The starting design is a 118-residue nanobody, modelled against a bacterial WGR domain-containing protein. It sits on a mostly helical patch, which it meets with all three CDR loops and part of its framework.

Target sequence: MRMWMVPPETMCRQHLLGEHVELHMFVGTIKKGRGIDGFLEQRILEPFAIEQRHEALVAEMTRRGYNHKSPLYSPALPLKLKQVTVDAKASLTKLLRRCPECSALHSKIEKQ

Starting nanobody: QVQLQESGGGLVQAGGSLRLSCAASAALSSFSYIGWYRQAPGKERAAAAAALSDGGTWAADSVKGRFTISRDNAKNTVYLQMNSLKPEDTAVYYCAARLRYSIDDPYWGQGTQVTVSS

Structure prediction before any mutation:
Amino acid sequence: MRMWMVPPETMCRQHLLGEHVELHMFVGTIKKGRGIDGFLEQRILEPFAIEQRHEALVAEMTRRGYNHKSPLYSPALPLKLKQVTVDAKASLTKLLRRCPECSALHSKIEKQ
Amino acid sequence: QVQLQESGGGLVQAGGSLRLSCAASAALSSFSYIGWYRQAPGKERAAAAAALSDGGTWAADSVKGRFTISRDNAKNTVYLQMNSLKPEDTAVYYCAARLRYSIDDPYWGQGTQVTVSS
């Protein structure tokens, strides 16, 4: 369960739909008051970016013709979390190491 | 449940070649990809090469030009031809396949050791 914060067009169907689902899971976790410190420390959750990330994922899902019906509204967040970010360069490196489909998409975008 | 069985690993001198095989228990067309990951000692498992659902192939930059993946659809088998092997290619090689339209993790083979000596 993580936010990738890489360009959505680089992501294969599994990772694109997976992150979309996981954003909803993060919001549910936060609303229930469950601990998120592990995700913050690992830099795989950027709480103040959740809504904007969701919109970016939905835009790419729409471009691909995937069905999407679930709006996302983030709860109020402590301001101290505004400085927590995901390292998108490190996330891209990890994604491309783990996923041949994402790697193939990324290569097409890079025109290599 | 998909089963994957690798074969073809072994010991080879630098500059040599090996050919790995992975036989799947399902038609190759059922996968979004089928291919090979490798894990060197002390490193994370990383994708090396894959046959993709569009008929194409992909290979990581570190092996591009040296590793070639091919299919035998009648036998539900993919092959990894590994040429110009380097000591850095020493790893356990795992076959992996993901079903089309699935968000689940891939299926994994048991792994086969490839050792490239100087």
């Amino acid at each position: 369960m993580r936010m990738w914060m890489v360009p959505p067009e680089t992501m294969c169907r599994q990772h694109l739909l997976g992150e979309h689902v996981e954003l909803h899971m993060f919001v549910g976790t936060i609303k229930k008051g469950r601990g998120i410190d592990g995700f913050l420390e690992q830099r795989i959750l950027e709480p103040f970016a959740i809504e904007q990330r969701h919109e970016a994922l939905v835009a790419e899902m729409t471009r691909r013709g995937y069905n999407h019906k679930s709006p996302l509204y983030s709860p109020a967040l402590p301001l101290k979390l505004k400085q927590v970010t995901v390292d998108a360069k490190a996330s891209l490196t990890k994604l491309l190491r783990r996923c041949p489909e994402c790697s193939a998409l990324h290569s097409k975008i890079e025109k290599q | 449940q998909v089963q994957l069985q690798e074969s073809g690993g072994g010991l080879v001198q630098a500059g040599g070649s090996l050919r790995l095989s992975c036989a799947a228990s399902a038609a190759l067309s059922s996968f979004s990809y089928i291919g090979w990951y490798r894990q060197a000692p002390g490193k994370e498992r990383a994708a090396a090469a894959a046959a993709l659902s569009d008929g194409g192939t992909w290979a990581a930059d570190s092996v591009k030009g040296r590793f070639t993946i091919s299919r035998d659809n009648a036998k539900n088998t993919v092959y990894l031809q590994m040429n110009s092997l380097k000591p850095e290619d020493t790893a356990v090689y795992y076959c992996a396949a993901r079903l089309r339209y699935s968000i689940d993790d891939p299926y994994w083979g048991q792994g086969t050791q490839v050792t490239v000596s100087s």

Residues are numbered sequentially along each chain, not by an antibody scheme. All structures and binding changes here are computed, and none is measured.

The binder's Tyr33, Tyr37, Ala47, Ala50 and Trp58 gather around target Pro100. Its Glu44, Asp54 and Arg98 form salt bridges with target Arg97, Lys108 and Glu101, respectively, while CDR3 lies along target Arg13, Gln14 and Leu17. Each step modifies the template, meaning the best design so far.

## Step 1: CDR1 and CDR2

Serine 32 to aspartate, tyrosine 33 to phenylalanine and aspartate 54 to alanine: a far worse predicted binder. The variant has no reliable placement. In the template, binder Ser32 hydrogen-bonds to target Glu101, Tyr33 rests against target Pro100 and Glu101, and Asp54 pairs with target Lys108. Charge repulsion and a lost salt bridge are both plausible causes.

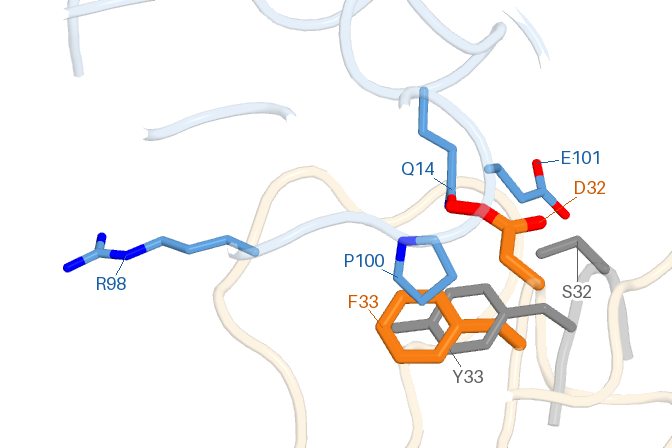
Positions 32 and 33 as aspartate and phenylalanine near target Pro100 and Glu101, with old side chains gray, new ones orange and target residues blue. Dashes in these pictures mark polar contacts in a single prediction; a bond that most other predictions lack is treated as absent in the text.

## Step 2: Position 103

For predicted binding, isoleucine 103 to glycine is detrimental. The binder's isoleucine contacts target Gln14 and Leu17, and its backbone hydrogen-bonds to Gln14. Glycine keeps no stable contact, perhaps because it makes the backbone too flexible here.

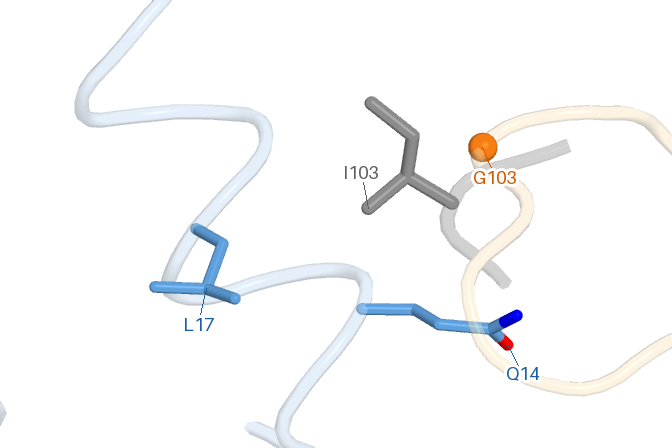
Isoleucine 103 to glycine, with target Gln14 and Leu17.

## Step 3: Positions 101, 102 and 104

Tyrosine 101 to glycine, serine 102 to glycine and aspartate 104 to tyrosine together improve predicted binding. Binder residue 101 leaves target Arg13 and makes a backbone hydrogen bond to Gln14, while residue 102 stays peripheral. Where the aspartate only grazed target Gln14, Tyr104 lies against Gln14, His15 and Gly18 and hydrogen-bonds to Glu22. The three share the credit and all enter the template.

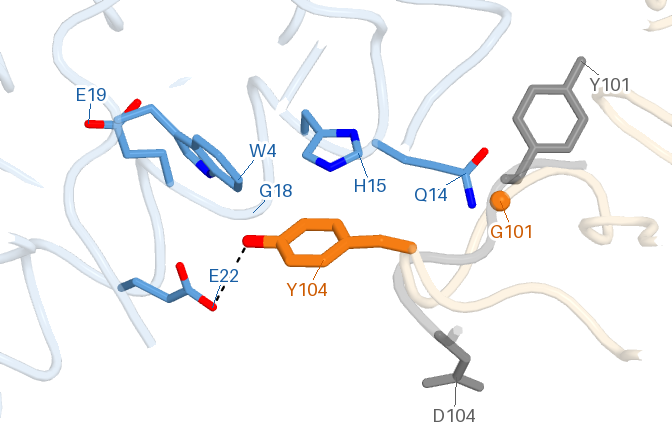
Aspartate 104 to tyrosine and tyrosine 101 to glycine, overlaid near target Gln14, His15, Gly18 and Glu22.

## Step 4: Position 104

The tyrosine 104 to phenylalanine substitution reduces predicted affinity. Removing the hydroxyl costs the hydrogen bond to target Glu22, and the ring also leaves His15 and Gly18, only brushing Gln14. The hydroxyl probably helps seat this ring against the helix.

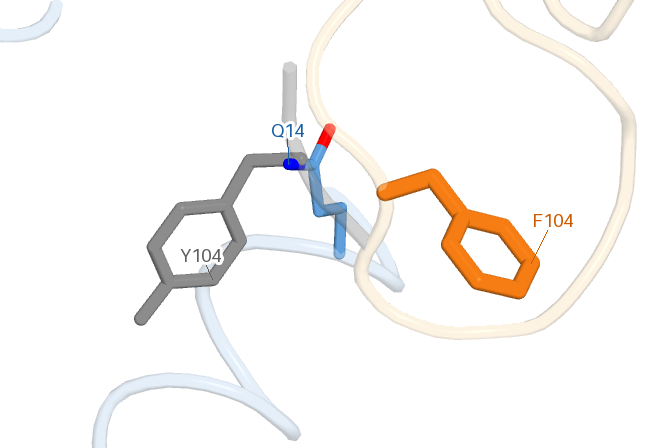
Tyrosine 104 to phenylalanine, overlaid beside target Gln14.

## Step 5: Positions 32, 98 and 101

The computed effect of serine 32 to lysine, arginine 98 to asparagine and glycine 101 to asparagine is strongly detrimental. No dependable complex emerges. In the template, all three binder residues hydrogen-bond to target Gln14, and Ser32 and Arg98 also engage target Glu101. Asparagine cannot replace the arginine's salt bridge, though any of the substitutions could contribute.

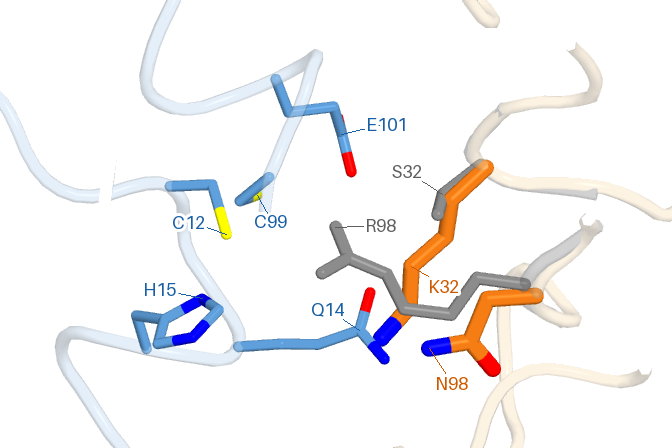
Arginine 98 to asparagine and serine 32 to lysine, overlaid near target Gln14 and Glu101.

## Step 6: Positions 33, 101 and 104

Tyrosine 33 to arginine, glycine 101 to tryptophan and tyrosine 104 to aspartate: a much worse binder by prediction. Its position on the target is uncertain. The binder gives up the rings that met target Pro100 and His15, and replaces a hydrogen-bond donor to target Glu22 with a like charge.

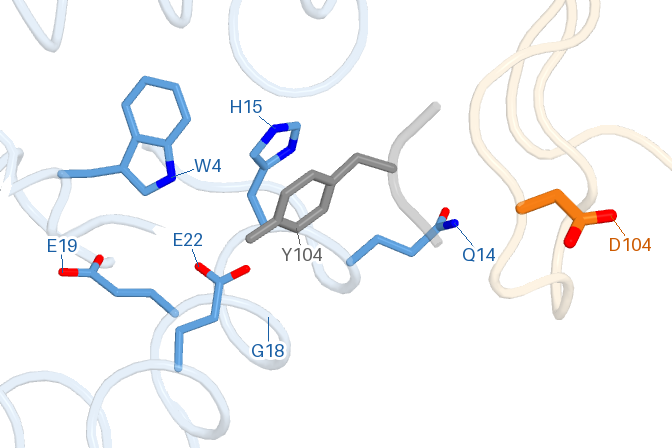
Tyrosine 104 to aspartate, overlaid near target Gln14, His15 and Glu22.

## Step 7: Position 103

For modelled binding, isoleucine 103 to alanine is beneficial, and it joins the template. By now the isoleucine's only contact is its backbone hydrogen bond to target Gln14, which alanine keeps. The contacts do not explain the gain. Alanine may shed unneeded bulk while restraining the backbone more than glycine does.

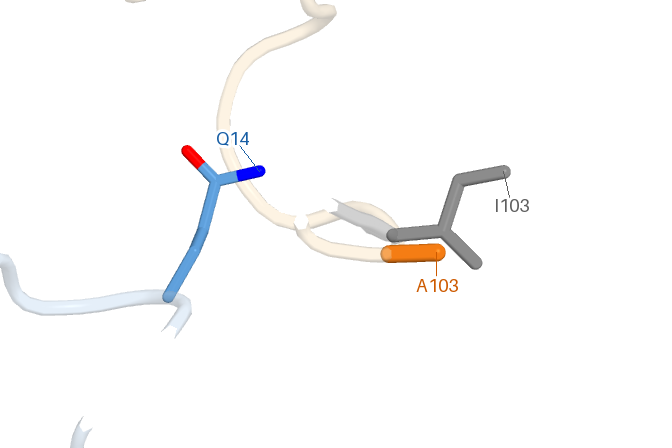
Isoleucine 103 to alanine, with target Gln14.

## Step 8: Position 98

Arginine 98 to valine is worth a look, because it severely impairs predicted binding on its own. The variant finds no convincing pose. The binder's arginine lies against target Gln14, hydrogen-bonds to it and forms a salt bridge with target Glu101. A short, nonpolar valine presumably cannot link these two parts of the site.

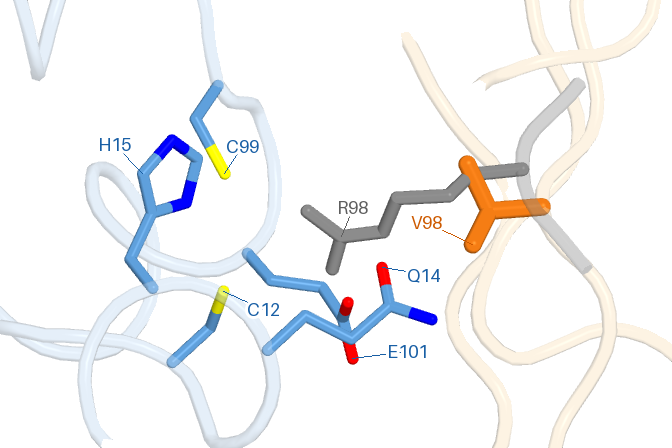
Arginine 98 to valine, with target Gln14, His15 and Glu101.

## Step 9: Positions 52, 54 and 104

Substituting leucine 52 to lysine, aspartate 54 to glutamate and tyrosine 104 to threonine sharply reduces predicted affinity. The binding mode becomes unclear. Lysine brings a charge where binder Leu52 met the nonpolar target Pro100, and threonine is probably too short to reach target Glu22. Binder Asp54 was by now only skimming target Lys108.

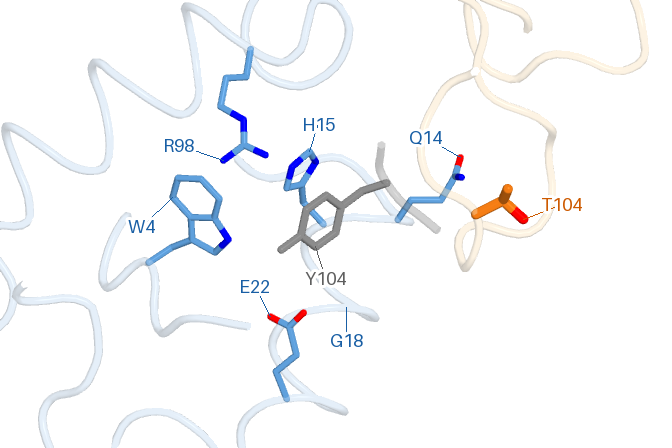
Tyrosine 104 to threonine, overlaid near target Gln14, His15 and Glu22.

## Step 10: Position 52

The effect of leucine 52 to phenylalanine on predicted binding is favorable. Leucine touched only target Pro100, whereas the ring also covers Glu101 and Ala104, suggesting a better fit to this helix. Elsewhere, binder Tyr104 gains contact with target Trp4, and binder Arg98 loses its hydrogen bond to target Gln14. Phe52 is carried forward.

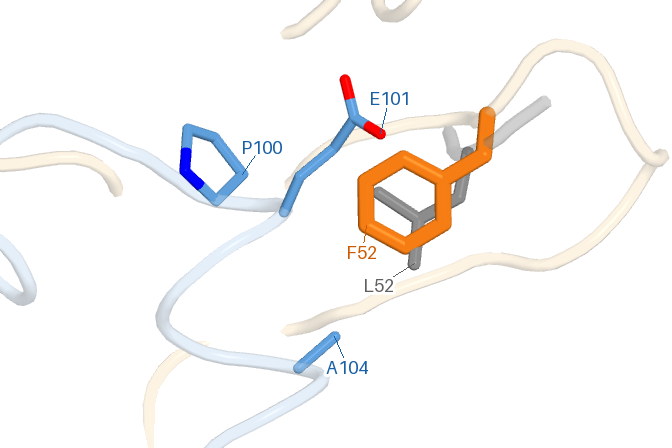
Leucine 52 to phenylalanine, with target Pro100, Glu101 and Ala104.

## Step 11: Positions 99, 101 and 104

Leucine 99 to arginine, glycine 101 to asparagine and tyrosine 104 to leucine: essentially no change in predicted binding. Binder residues 99 and 103 lose backbone hydrogen bonds to target Gln14, and residue 101 remains marginal. Leu104 keeps target Gln14 and His15 but loses Trp4, Gly18 and Glu22, while binder Tyr37 gains contact with target Pro100. The contacts leave this tolerance largely unexplained, but the tyrosine is evidently replaceable in this combination. The template stays as it is.

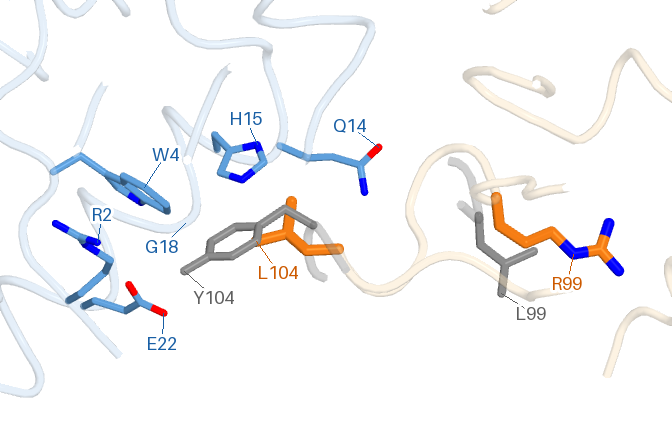
Tyrosine 104 to leucine and leucine 99 to arginine, near target Trp4, Gln14, His15 and Glu22.

## Step 12: Positions 52, 99 and 102

For predicted binding, the combination of phenylalanine 52 to tyrosine, leucine 99 to isoleucine and glycine 102 to glutamate is highly detrimental. No trustworthy pose results. Binder Leu99 and Gly102 both made backbone hydrogen bonds to target Gln14, which the new side chains could disturb. The ring beside target Pro100 also acquires a hydroxyl, so the cause is ambiguous.

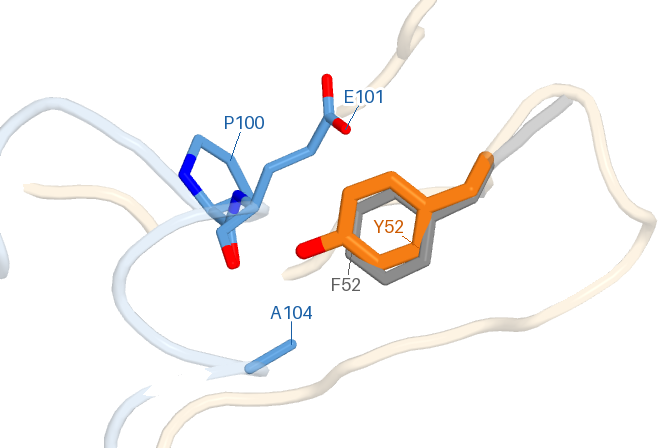
Phenylalanine 52 to tyrosine, overlaid near target Pro100, Glu101 and Ala104.

## Step 13: Positions 98, 101 and 104

Arginine 98 to glycine, glycine 101 to tyrosine and tyrosine 104 to lysine together greatly impair modelled binding. The variant cannot be placed with confidence. It lacks both the arginine that paired with target Glu101 and the ring that spanned target Trp4 to Glu22. Binder Gly101 had little contact to lose.

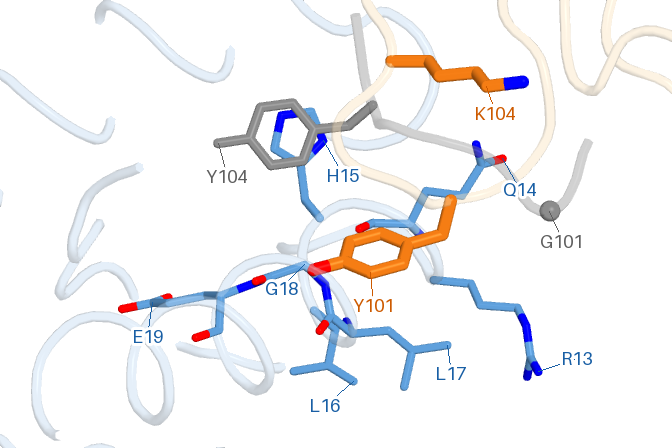
Tyrosine 104 to lysine and glycine 101 to tyrosine, overlaid near target Gln14, His15 and Gly18.

## Step 14: Position 52

The phenylalanine 52 to tyrosine substitution drastically reduces predicted affinity and leaves the pose unresolved. One added hydroxyl is therefore enough to account for step 12. The ring's place against target Pro100, Glu101 and Ala104 may offer neither room nor a partner for a polar group.

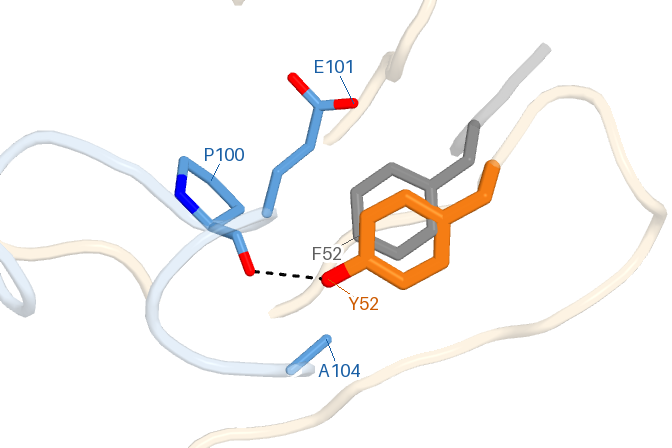
Phenylalanine 52 to tyrosine, with target Pro100, Glu101 and Ala104.

## Step 15: Position 103

The effect of alanine 103 to serine on computed binding is about neutral. Both residues make the same backbone hydrogen bond to target Gln14, which fits a position that works through its main chain. The template keeps alanine.

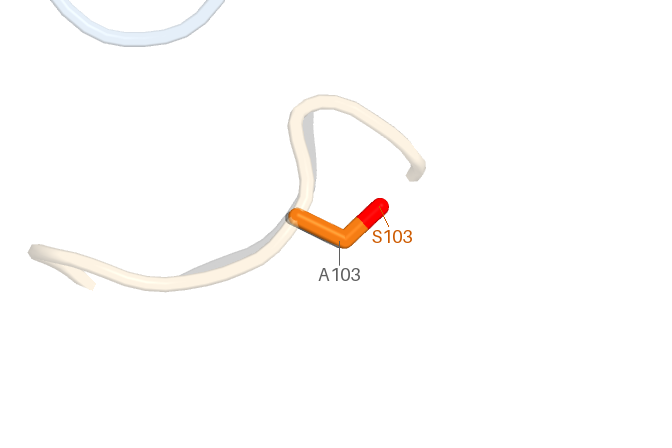
Alanine 103 to serine, with no target residue close enough to be drawn.

## Step 16: Position 98

Arginine 98 to leucine: a far worse predicted binder. Again there is no credible pose. Leucine offers more length than valine for contact with target Gln14, but it cannot form the salt bridge with target Glu101. Every variant lacking this arginine fares badly, which points to its charge and reach.

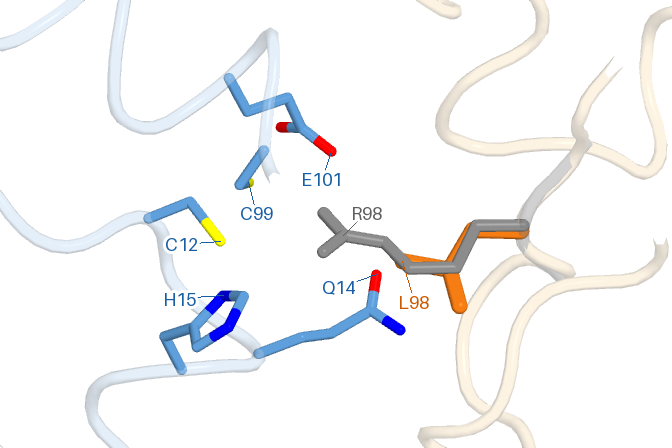
Arginine 98 to leucine, overlaid near target Gln14, His15 and Glu101.

## Step 17: Position 32

For predicted binding, serine 32 to aspartate is severely detrimental, with no well-defined complex. The binder's serine hydrogen-bonds to target Gln14 and Glu101, and aspartate would probably repel that glutamate. This substitution could also explain step 1, although the template has since changed.

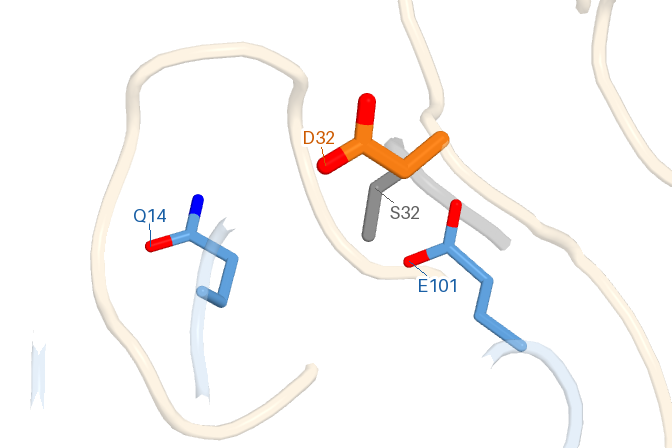
Serine 32 to aspartate, with target Gln14 and Glu101.

## What the target wants

The best design is the template from step 10, carrying Phe52, Gly101, Gly102, Ala103 and Tyr104. It is predicted to bind far better than the start, with moderate confidence in its interface.

Final nanobody: QVQLQESGGGLVQAGGSLRLSCAASAALSSFSYIGWYRQAPGKERAAAAAAFSDGGTWAADSVKGRFTISRDNAKNTVYLQMNSLKPEDTAVYYCAARLRGGAYDPYWGQGTQVTVSS

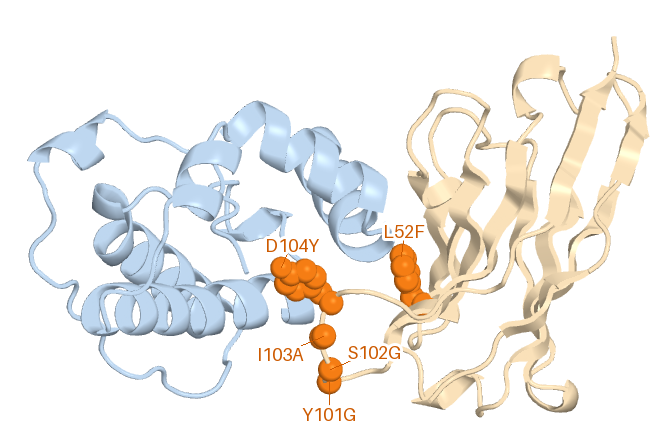
The final complex, with the target pale blue, the binder pale orange and side chains that differ from the start as orange spheres.

The predictions favor a binder that surrounds target Pro100 with largely nonpolar surface, including phenylalanine at 52, and meets target Glu101 with arginine at 98 and serine at 32. The framework contacts with target Arg97 and Arg98 remain in the final design but were never varied.

At target Gln14, they favor a CDR3 that hydrogen-bonds through its backbone at 99, 102 and 103, with alanine or serine at 103. At binder position 104, a tyrosine reaching target Glu22 does better than phenylalanine, though leucine is tolerated in one combination.

The substitutions predicted to be most damaging on their own are aspartate at binder position 32, tyrosine at 52, and valine or leucine at 98. Glycine at 103 is also best avoided.